Researcher: The target is a polyketide cyclase from Bacillales, and the sequence may be one domain of it. Such enzymes help fold polyketide chains into rings. Target sequence: MNGKEIYQVWMNAWNKDISILHDITDENCTVHQAKTEGKDSDSTKGVKALMDVVESAKYYFENVQMSPVVQPIAEGDYVSARWNFKGSYNGNMEGARAEKGKHVSFDGTDIFRIKNGKIKDYWVSSDVIDFMNQLEAF

Researcher: The binder is a nanobody, numbered straight along its chain rather than by an antibody scheme. Starting sequence, our first template: QVQLQESGGGLVQAGGSLRLSCAGSGRTISDMLMAWFRQAPGKEREFVSSILWDGETTVYRDSVKGRFTIARDNAANAVYLQMNSLKPEDTAVYYCAAFESVFFKWYWGQGTQVTVSS

A model of the two together, with the target as the first chain:
């Protein structure tokens, strides 16, 4: 499966069925974060790591829809796209003052590294200030 | 996972100053949105100030603008809150918090008590 096809599966995991990630995720897939102080066992690996990204966002939002703003661009082992996230805030974020049911829409960018037709690495950057302003977390 | 430890709280008279520190460990905080929250007895936890990873983009609660200054030192893995012209209304437990945007998660410190006497 090429990078653009894998990106479509990623969108379908958000929008339809998260379980489809099981077929396209390497057993050692890494979701990249800030460096940890030498603790190798702190990070979840594999499909659960990617599922946790989706499930963590859905803990705060209902009726989530992900869509490309910039269609996936692939080169070598990498695929990247800019996305839009839409959802209804469910009131679950401590410190946020937005009402339950508030519609949010914000953008971000992901990068996947693909190895042997499977997701091996994931990076994401979200428009956090925009997101936090919409939730009135300031 | 990141661990946050606040220090610098205490008892101060109205009009005085305190500097709060927040030390991060277990993980660098250099790419995280950092914030201070506070909670007075019987009240909900409320936002005080935040600073983006660039060290320049800051937000302040209106009631503290001009009196409080947030800063970060990424080399020290630390965030600070300089609190000047303190008022009795500033009395609260102050919490350092880090927002991890990949998983939409706040990490919280244990809090440090600030008490401003009239």
């Amino acid at each position: 499966m090429n990078g653009k096809e894998i990106y479509q599966v990623w969108m379908n995991a958000w929008n339809k069925d998260i379980s489809i990630l099981h077929d396209i995720t390497d057993e050692n897939c890494t979701v990249h974060q800030a460096k940890t102080e030498g603790k190798d066992s702190d990070s979840t690996k594999g499909v659960k790591a990617l599922m946790d990204v989706v499930e963590s966002a859905k803990y705060y939002f209902e009726n989530v829809q992900m869509s490309p703003v910039v269609q996936p661009i692939a080169e070598g082992d990498y695929v990247s796209a800019r996305w839009n996230f839409k959802g209804s805030y469910n009131g679950n974020m401590e410190g946020a003052r937005a009402e339950k049911g508030k519609h949010v829409s914000f953008d971000g960018t992901d990068i996947f590294r693909i190895k042997n037709g499977k997701i091996k690495d994931y990076w994401v950057s979200s428009d956090v200030i925009d997101f936090m302003n919409q939730l009135e977390a300031f | 996972q990141v661990q946050l430890q606040e220090s610098g709280g205490g008892l101060v008279q109205a009009g005085g100053s305190l500097r709060l520190s927040c030390a991060g460990s277990g993980r660098t905080i250099s790419d995280m949105l950092m914030a201070w929250f506070r909670q007075a007895p019987g009240k909900e936890r409320e936002f005080v100030s935040s600073i983006l990873w660039d060290g320049e983009t800051t937000v302040y609660r209106d009631s503290v603008k001009g009196r409080f200054t947030i800063a970060r030192d990424n080399a020290a893995n630390a965030v600070y809150l300089q609190m000047n012209s303190l008022k009795p209304e500033d009395t609260a437990v102050y919490y350092c918090a880090a927002f991890e945007s990949v998983f939409f998660k706040w990490y919280w410190g244990q809090g440090t008590q600030v008490t401003v006497s009239s």

Researcher: What does the site look like?

Modeller: It is largely greasy. Target helix residues V128, F131 and M132, with F138 in the tail, form one patch; V53, A57 and Y60 line another. Beside them runs a more polar loop, V31 to T36, and E94 adds a negative charge. In the modelled complex, the binder's CDR1 meets the polar loop, CDR2 lies near I129 and F138, and CDR3 spans both greasy patches. Framework R45 forms a salt bridge with E94.

Researcher: How far can we trust this?

Modeller: Structures and outcomes alike are computed, not measured; real binding may differ.

Researcher: The first step makes two swaps: G to N at position 26 in CDR1, and E to S at position 100 in CDR3.

Modeller: The pair is predicted to bind about as well as the template, which stays. N26 gains a backbone H-bond to target T36, where G26 only came near. E100 had an H-bond to target Q33, and S100 has no steady contact. The gain and the loss may roughly cancel.

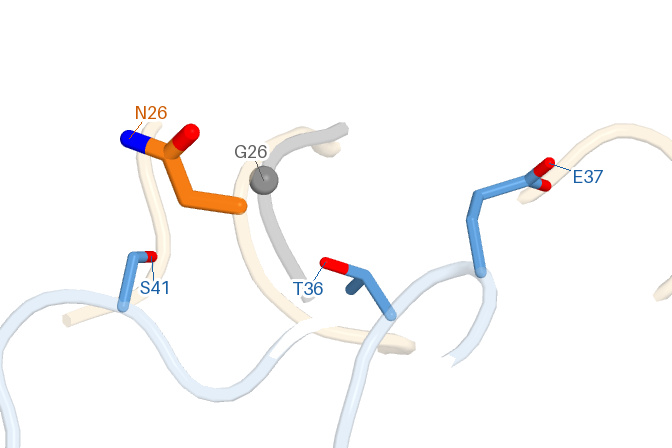
G to N at position 26, old side chain gray and new one orange, near target residues T36, E37 and S41 in blue. Only one of the repeated predictions is pictured each time, with dashes for its possible hydrogen bonds; the text follows the consensus of the predictions, so the two can differ.

Researcher: Next come S to D at position 50 in CDR2, with S to L at 101 and W to T at 106, both in CDR3.

Modeller: This version is predicted to bind far worse, so the template stays. W106 lay against target M93 and M132, while S50 and S101 made only slight contact. The model no longer places the complex reliably, so the new contacts can't be read. Losing the broad aromatic face of W106 is a likely contributor, though three swaps came together.

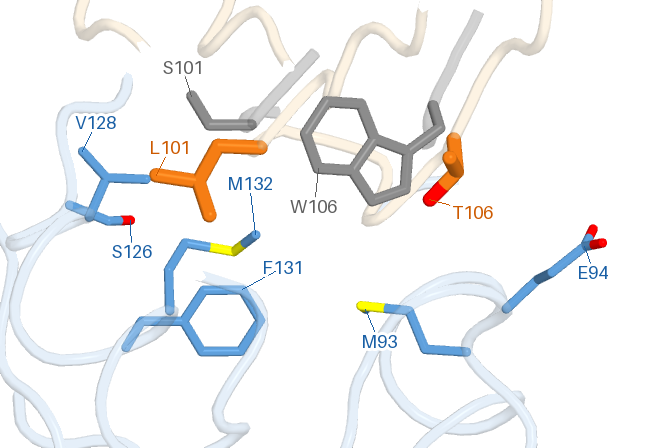
S to L at position 101 and W to T at position 106, with target residues M93, E94, S126, V128, F131 and M132.

Researcher: This step is in CDR1: R to V at position 27 and L to R at position 33.

Modeller: Far worse binding is predicted, and neither swap is kept. R27 rested on target Q33, A34 and T36, and L33 on M132 and F138. No dependable arrangement replaces them. A positive charge at 33 probably suits that greasy pocket poorly, but the swap at 27 can't be ruled out as a cause.

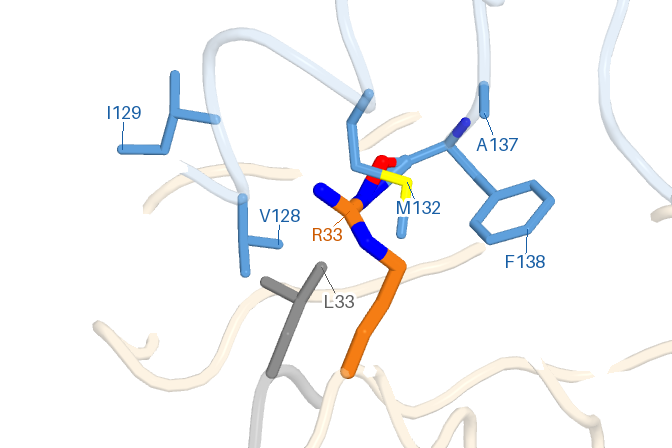
L to R at position 33, with target residues V128, I129, M132, A137 and F138.

Researcher: What about T to R at position 28 in CDR1, with L to I at position 52 in CDR2?

Modeller: Little changes: it is predicted to bind about as well, and the template stays. T28 shared a backbone H-bond with target K35; R28 merely sits near A34 and K35. Two positive side chains have little to offer each other, which may be why R28 gains nothing. I52 keeps the contact L52 had with I129.

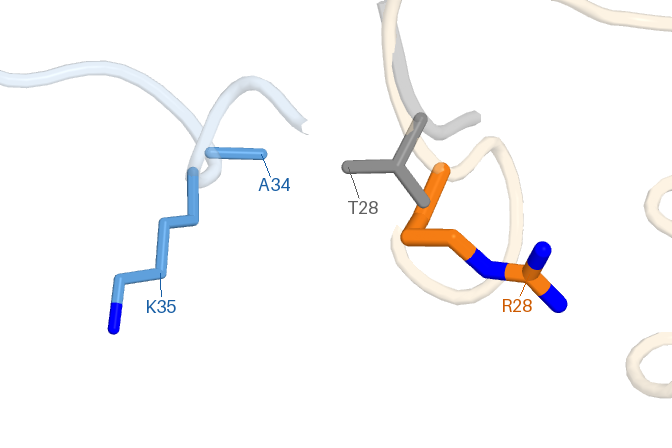
T to R at position 28, with target residues A34 and K35.

Researcher: Now two CDR3 swaps, E to H at position 100 and F to L at position 104.

Modeller: Again it is predicted to bind about equally well, and the template is unchanged. H100 keeps the H-bond to target Q33. L104 still covers A57 and F131 and keeps its backbone H-bond to Y60, but loses side-chain contact with Y60 and F106. Both L and F are greasy, which probably explains the tolerance.

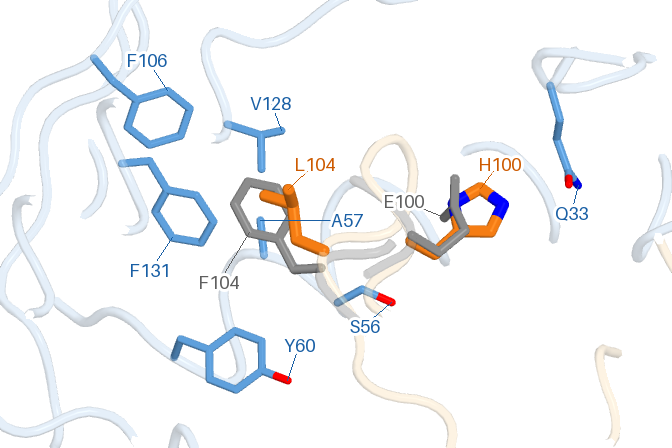
E to H at position 100 and F to L at position 104, with target residues Q33, S56, A57, Y60, F106, V128 and F131.

Researcher: Staying in CDR3, the next step takes V to I at position 102 and F to Y at position 103.

Modeller: The pair is predicted to bind better, so both swaps enter the template. V102 touched only target V124; I102 also reaches V31, V53 and Y122, plausibly because its side chain is larger. Y103 holds D52, V53 and S56 but gives up V31 and Q33. Elsewhere, T28 gains a backbone H-bond to T36. The two swaps can't be credited separately.

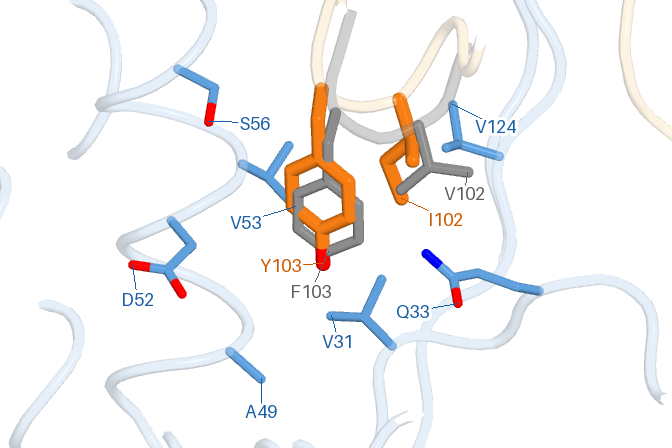
V to I at position 102 and F to Y at position 103, with target residues V31, Q33, A49, D52, V53, S56 and V124.

Researcher: On that template, we have V to I at position 59 in CDR2, plus F to Y at 99 and F to P at 104 in CDR3.

Modeller: It is predicted to bind far worse, and the template stays. V59 lay on target F138; F99 on M93, V128, F131 and M132; F104 on A57, Y60, F61, F106 and F131. None of these contacts can be traced with confidence afterwards. P104 offers less greasy surface than F, a possible cause, but the swaps aren't separated.

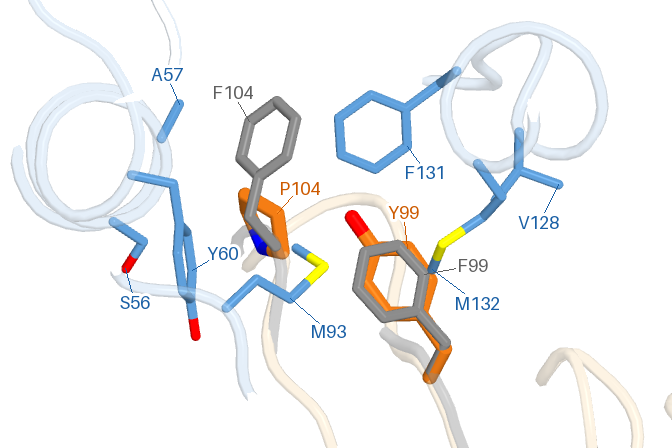
F to Y at position 99 and F to P at position 104, with target residues S56, A57, Y60, M93, V128, F131 and M132.

Researcher: Next is S to G at position 30 in CDR1, with F to N at position 104 in CDR3.

Modeller: A far weaker binder is predicted, and both swaps are dropped. S30 only brushed target A34, whereas F104 filled a pocket lined by A57, Y60, F61, F106 and F131. The predicted pose becomes unreliable. Polar N probably fits poorly among those greasy residues.

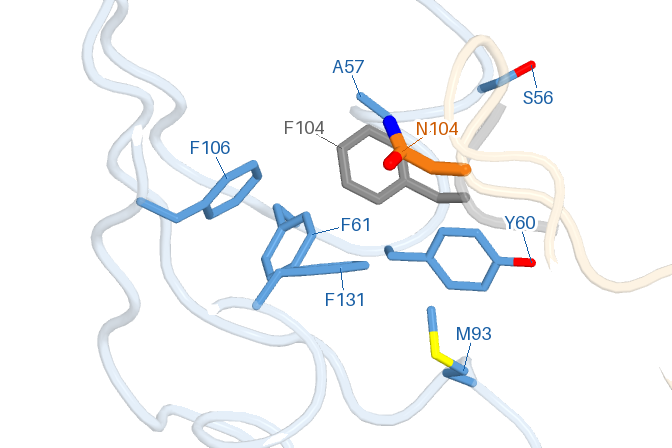
F to N at position 104, with target residues S56, A57, Y60, F61, M93, F106 and F131.

Researcher: This one spans all three loops: T to Y at position 28, L to Y at position 52 and W to K at position 106.

Modeller: The trio is predicted to bind far worse; the template holds. Before, T28 met target A34 and K35 with a backbone H-bond to T36, L52 met I129, and W106 met M93 and M132. Afterwards the model settles on no clear interface. K106 would put a charge where W met two methionines, a likely problem, though not an isolated one.

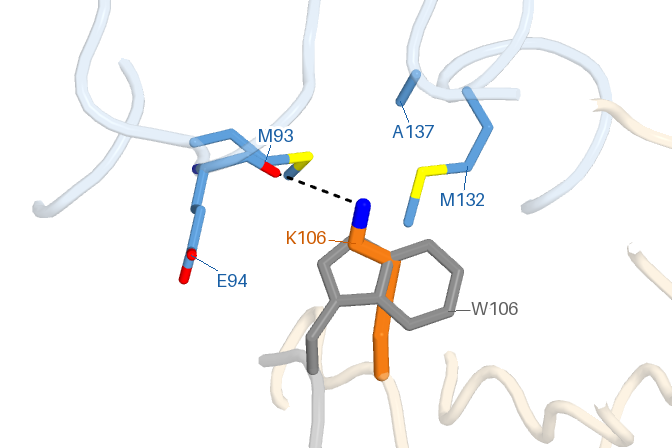
W to K at position 106, with target residues M93, E94, M132 and A137.

Researcher: Then E to I at position 56 in CDR2, E to D at position 100 and F to L at position 104, the last two in CDR3.

Modeller: This is predicted to bind better, and all three swaps join the template. D100 keeps the H-bond to target Q33. L104 keeps A57, Y60 and F131, gains a backbone H-bond to Y60, and loses F61 and F106. I56, like E56, has no steady target contact. I102 gains Q33 but loses V31 and V53, and T28 loses K35. The contacts don't clearly explain the gain.

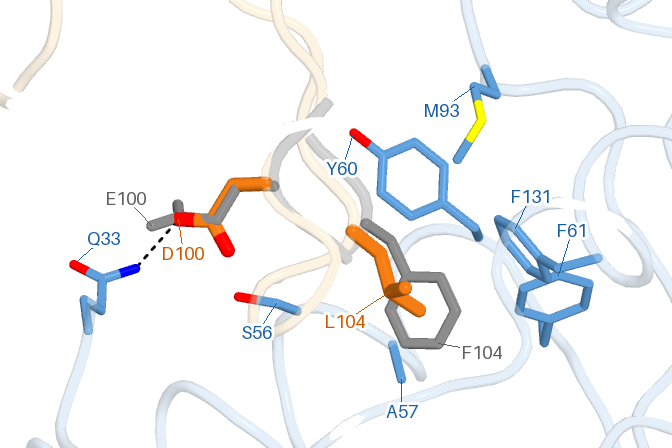
E to D at position 100 and F to L at position 104, with target residues Q33, S56, A57, Y60, F61, M93 and F131.

Researcher: Back to CDR1, with R to A at position 27 and L to T at position 33.

Modeller: Far worse binding is predicted, so the template stays. L33 touched target M132 and F138; T33 keeps only M132, probably because it is smaller and more polar. R27 had only light contact with Q33 and S41, and A27 has little with K35. D31 also loses its H-bond to the backbone of A34, W53 its contact with V128, and L104 its backbone H-bond to Y60.

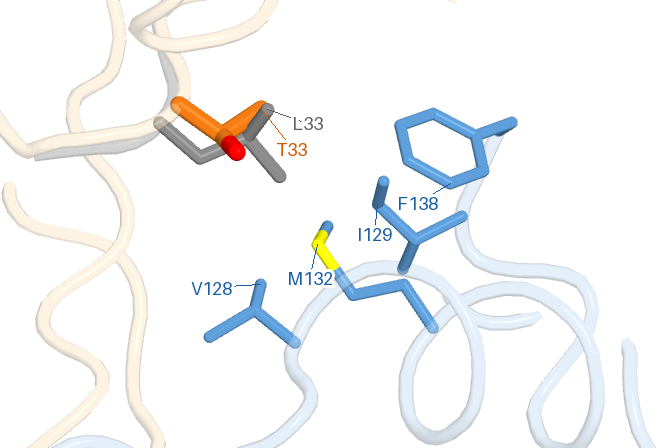
L to T at position 33, with target residues V128, I129, M132 and F138.

Researcher: What of S to Y at position 50 in CDR2, with S to G at 101 and K to P at 105 in CDR3?

Modeller: It is predicted to bind far worse, and none of the three is kept. S50 sat against target F138 and S101 against V128, while K105 came only near Y60. No firm pose remains to show what the new residues do. Bulky Y50 may crowd a spot that held a small S, but that is only one candidate.

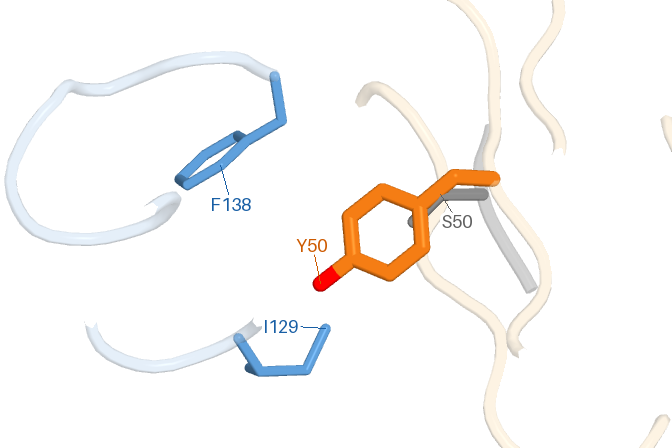
S to Y at position 50, with target residues I129 and F138.

Researcher: Three neighbours in CDR3 now change: D to H at position 100, S to D at 101 and I to V at 102.

Modeller: The result is predicted to bind worse, though not drastically, and the template stays. H100 touches target Q33 without the H-bond D100 made. D101 still meets V128. V102 keeps V124 but loses Q33, perhaps because V is shorter than I. L33 also loses M132 and F138, and S50 loses F138.

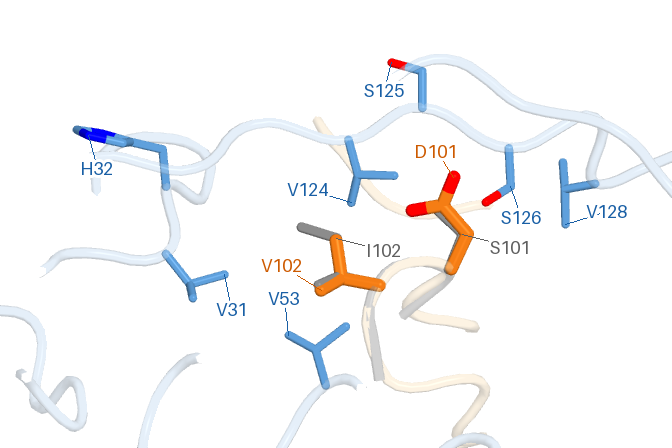
S to D at position 101 and I to V at position 102, with target residues V31, H32, V53, V124, S125, S126 and V128.

Researcher: Two CDR1 swaps follow: T to S at position 28 and M to L at position 32.

Modeller: Both are carried forward, since the pair is predicted to bind better. S28 keeps target A34 and gains a backbone H-bond to T36. Neither M32 nor L32 has steady target contact. Y103 also regains V31. The small, polar S probably fits the loop well, but the pair was not split.

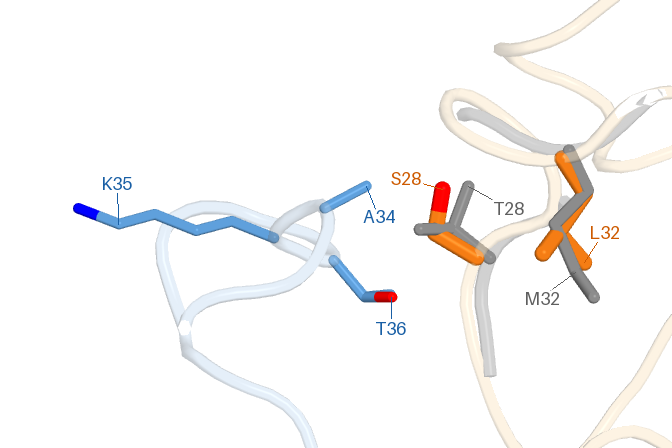
T to S at position 28 and M to L at position 32, with target residues A34, K35 and T36.

Researcher: From there, S to Q at position 28 in CDR1 and V to K at position 59 in CDR2.

Modeller: They are predicted to bind far worse, and the template stays. Q28 shifts to target K35, losing A34 and the backbone H-bond to T36. K59 still touches F138, as V59 did, but a charge against that greasy ring is probably unfavourable.

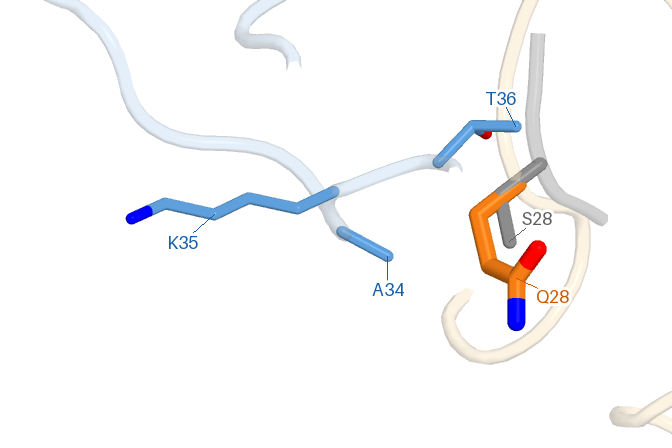
S to Q at position 28, with target residues A34, K35 and T36.

Researcher: Another set: S to H at position 28 in CDR1, with T to P at 57 and V to D at 59 in CDR2.

Modeller: This too is predicted to bind far worse and is set aside. H28 meets target K35 and T36 but loses A34 and the backbone H-bond. D59 hardly reaches F138, perhaps because an acid gains little from a greasy surface. T57 had only slight contact with I129, and P57 has none that lasts. Y103 loses V31.

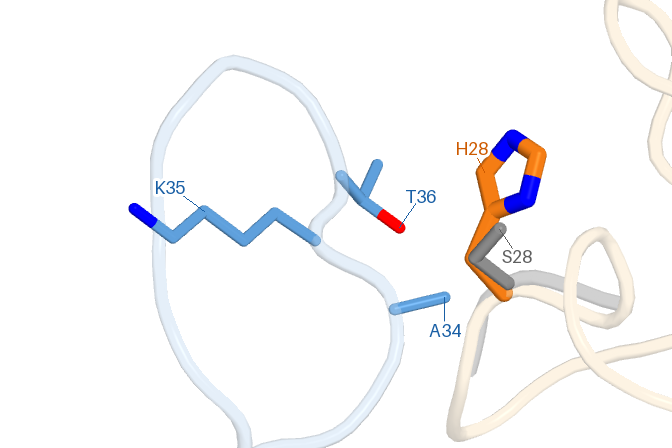
S to H at position 28, with target residues A34, K35 and T36.

Researcher: And S to T at position 30 in CDR1 with Y to R at position 103 in CDR3?

Modeller: The pair is predicted to bind worse, by a plain margin, and the template stays. R103 gains a salt bridge with target D42 and an H-bond to Q33, but keeps only V53 of the V31, D52, V53 and S56 contacts Y103 had. T30 settles on A34. L33 and S50 lose F138, and D100 loses its H-bond to Q33. The new charge pairing apparently doesn't repay the lost packing.

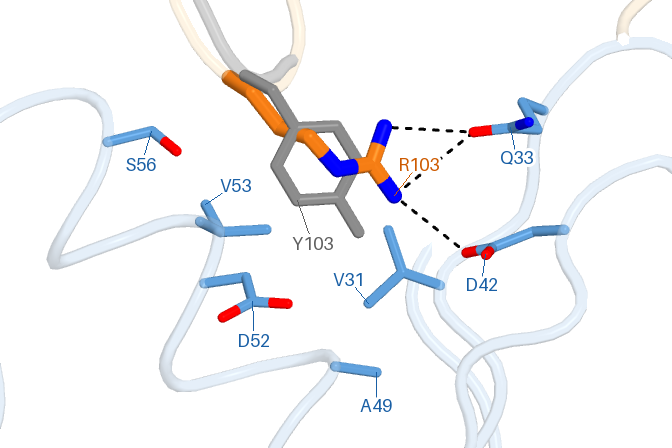
Y to R at position 103, with target residues V31, Q33, D42, A49, D52, V53 and S56.

Researcher: Where does that leave the template?

Modeller: It is the best design overall, predicted to bind far better than the start. It carries S28, L32, I56, D100, I102, Y103 and L104. Final sequence: QVQLQESGGGLVQAGGSLRLSCAGSGRSISDLLMAWFRQAPGKEREFVSSILWDGITTVYRDSVKGRFTIARDNAANAVYLQMNSLKPEDTAVYYCAAFDSIYLKWYWGQGTQVTVSS

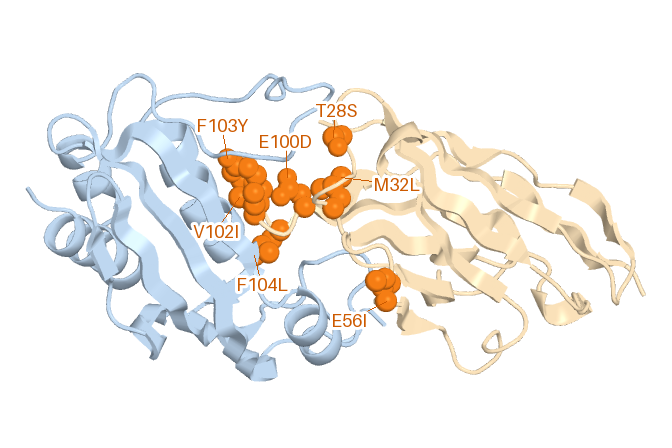
The whole final complex, target pale blue and binder pale orange, with side chains that differ from the start as orange spheres.

Researcher: So what does this target want from a binder?

Modeller: The predictions favor greasy side chains over its greasy patches. Keep L33 facing M132 and F138, F99 and W106 over the M93 and M132 region, and V59 on F138. Every change tried at these positions came in a far worse set, but always with other swaps, so the blame is shared.

Researcher: And the rest of CDR3?

Modeller: Position 104 accepts F or L near A57 and F131; P and N appear only in far worse sets. I at 102 and Y at 103 look favorable, while R at 103 came with a loss. At 100, D keeps an H-bond to Q33, yet S and H each appeared in a neutral set, so that bond may not be essential. Small S at 101 looks safest.

Researcher: What about the polar edge?

Modeller: Small S or T at 28 suits the loop around A34 and T36; Y, Q and H came only in far worse sets, though R was neutral. Keep R27 and D31 by that loop, R45 opposite E94, and small S at 50 near F138. Above all, avoid putting charge or extra polarity against the greasy patches. These are leanings from combined swaps, not proven rules.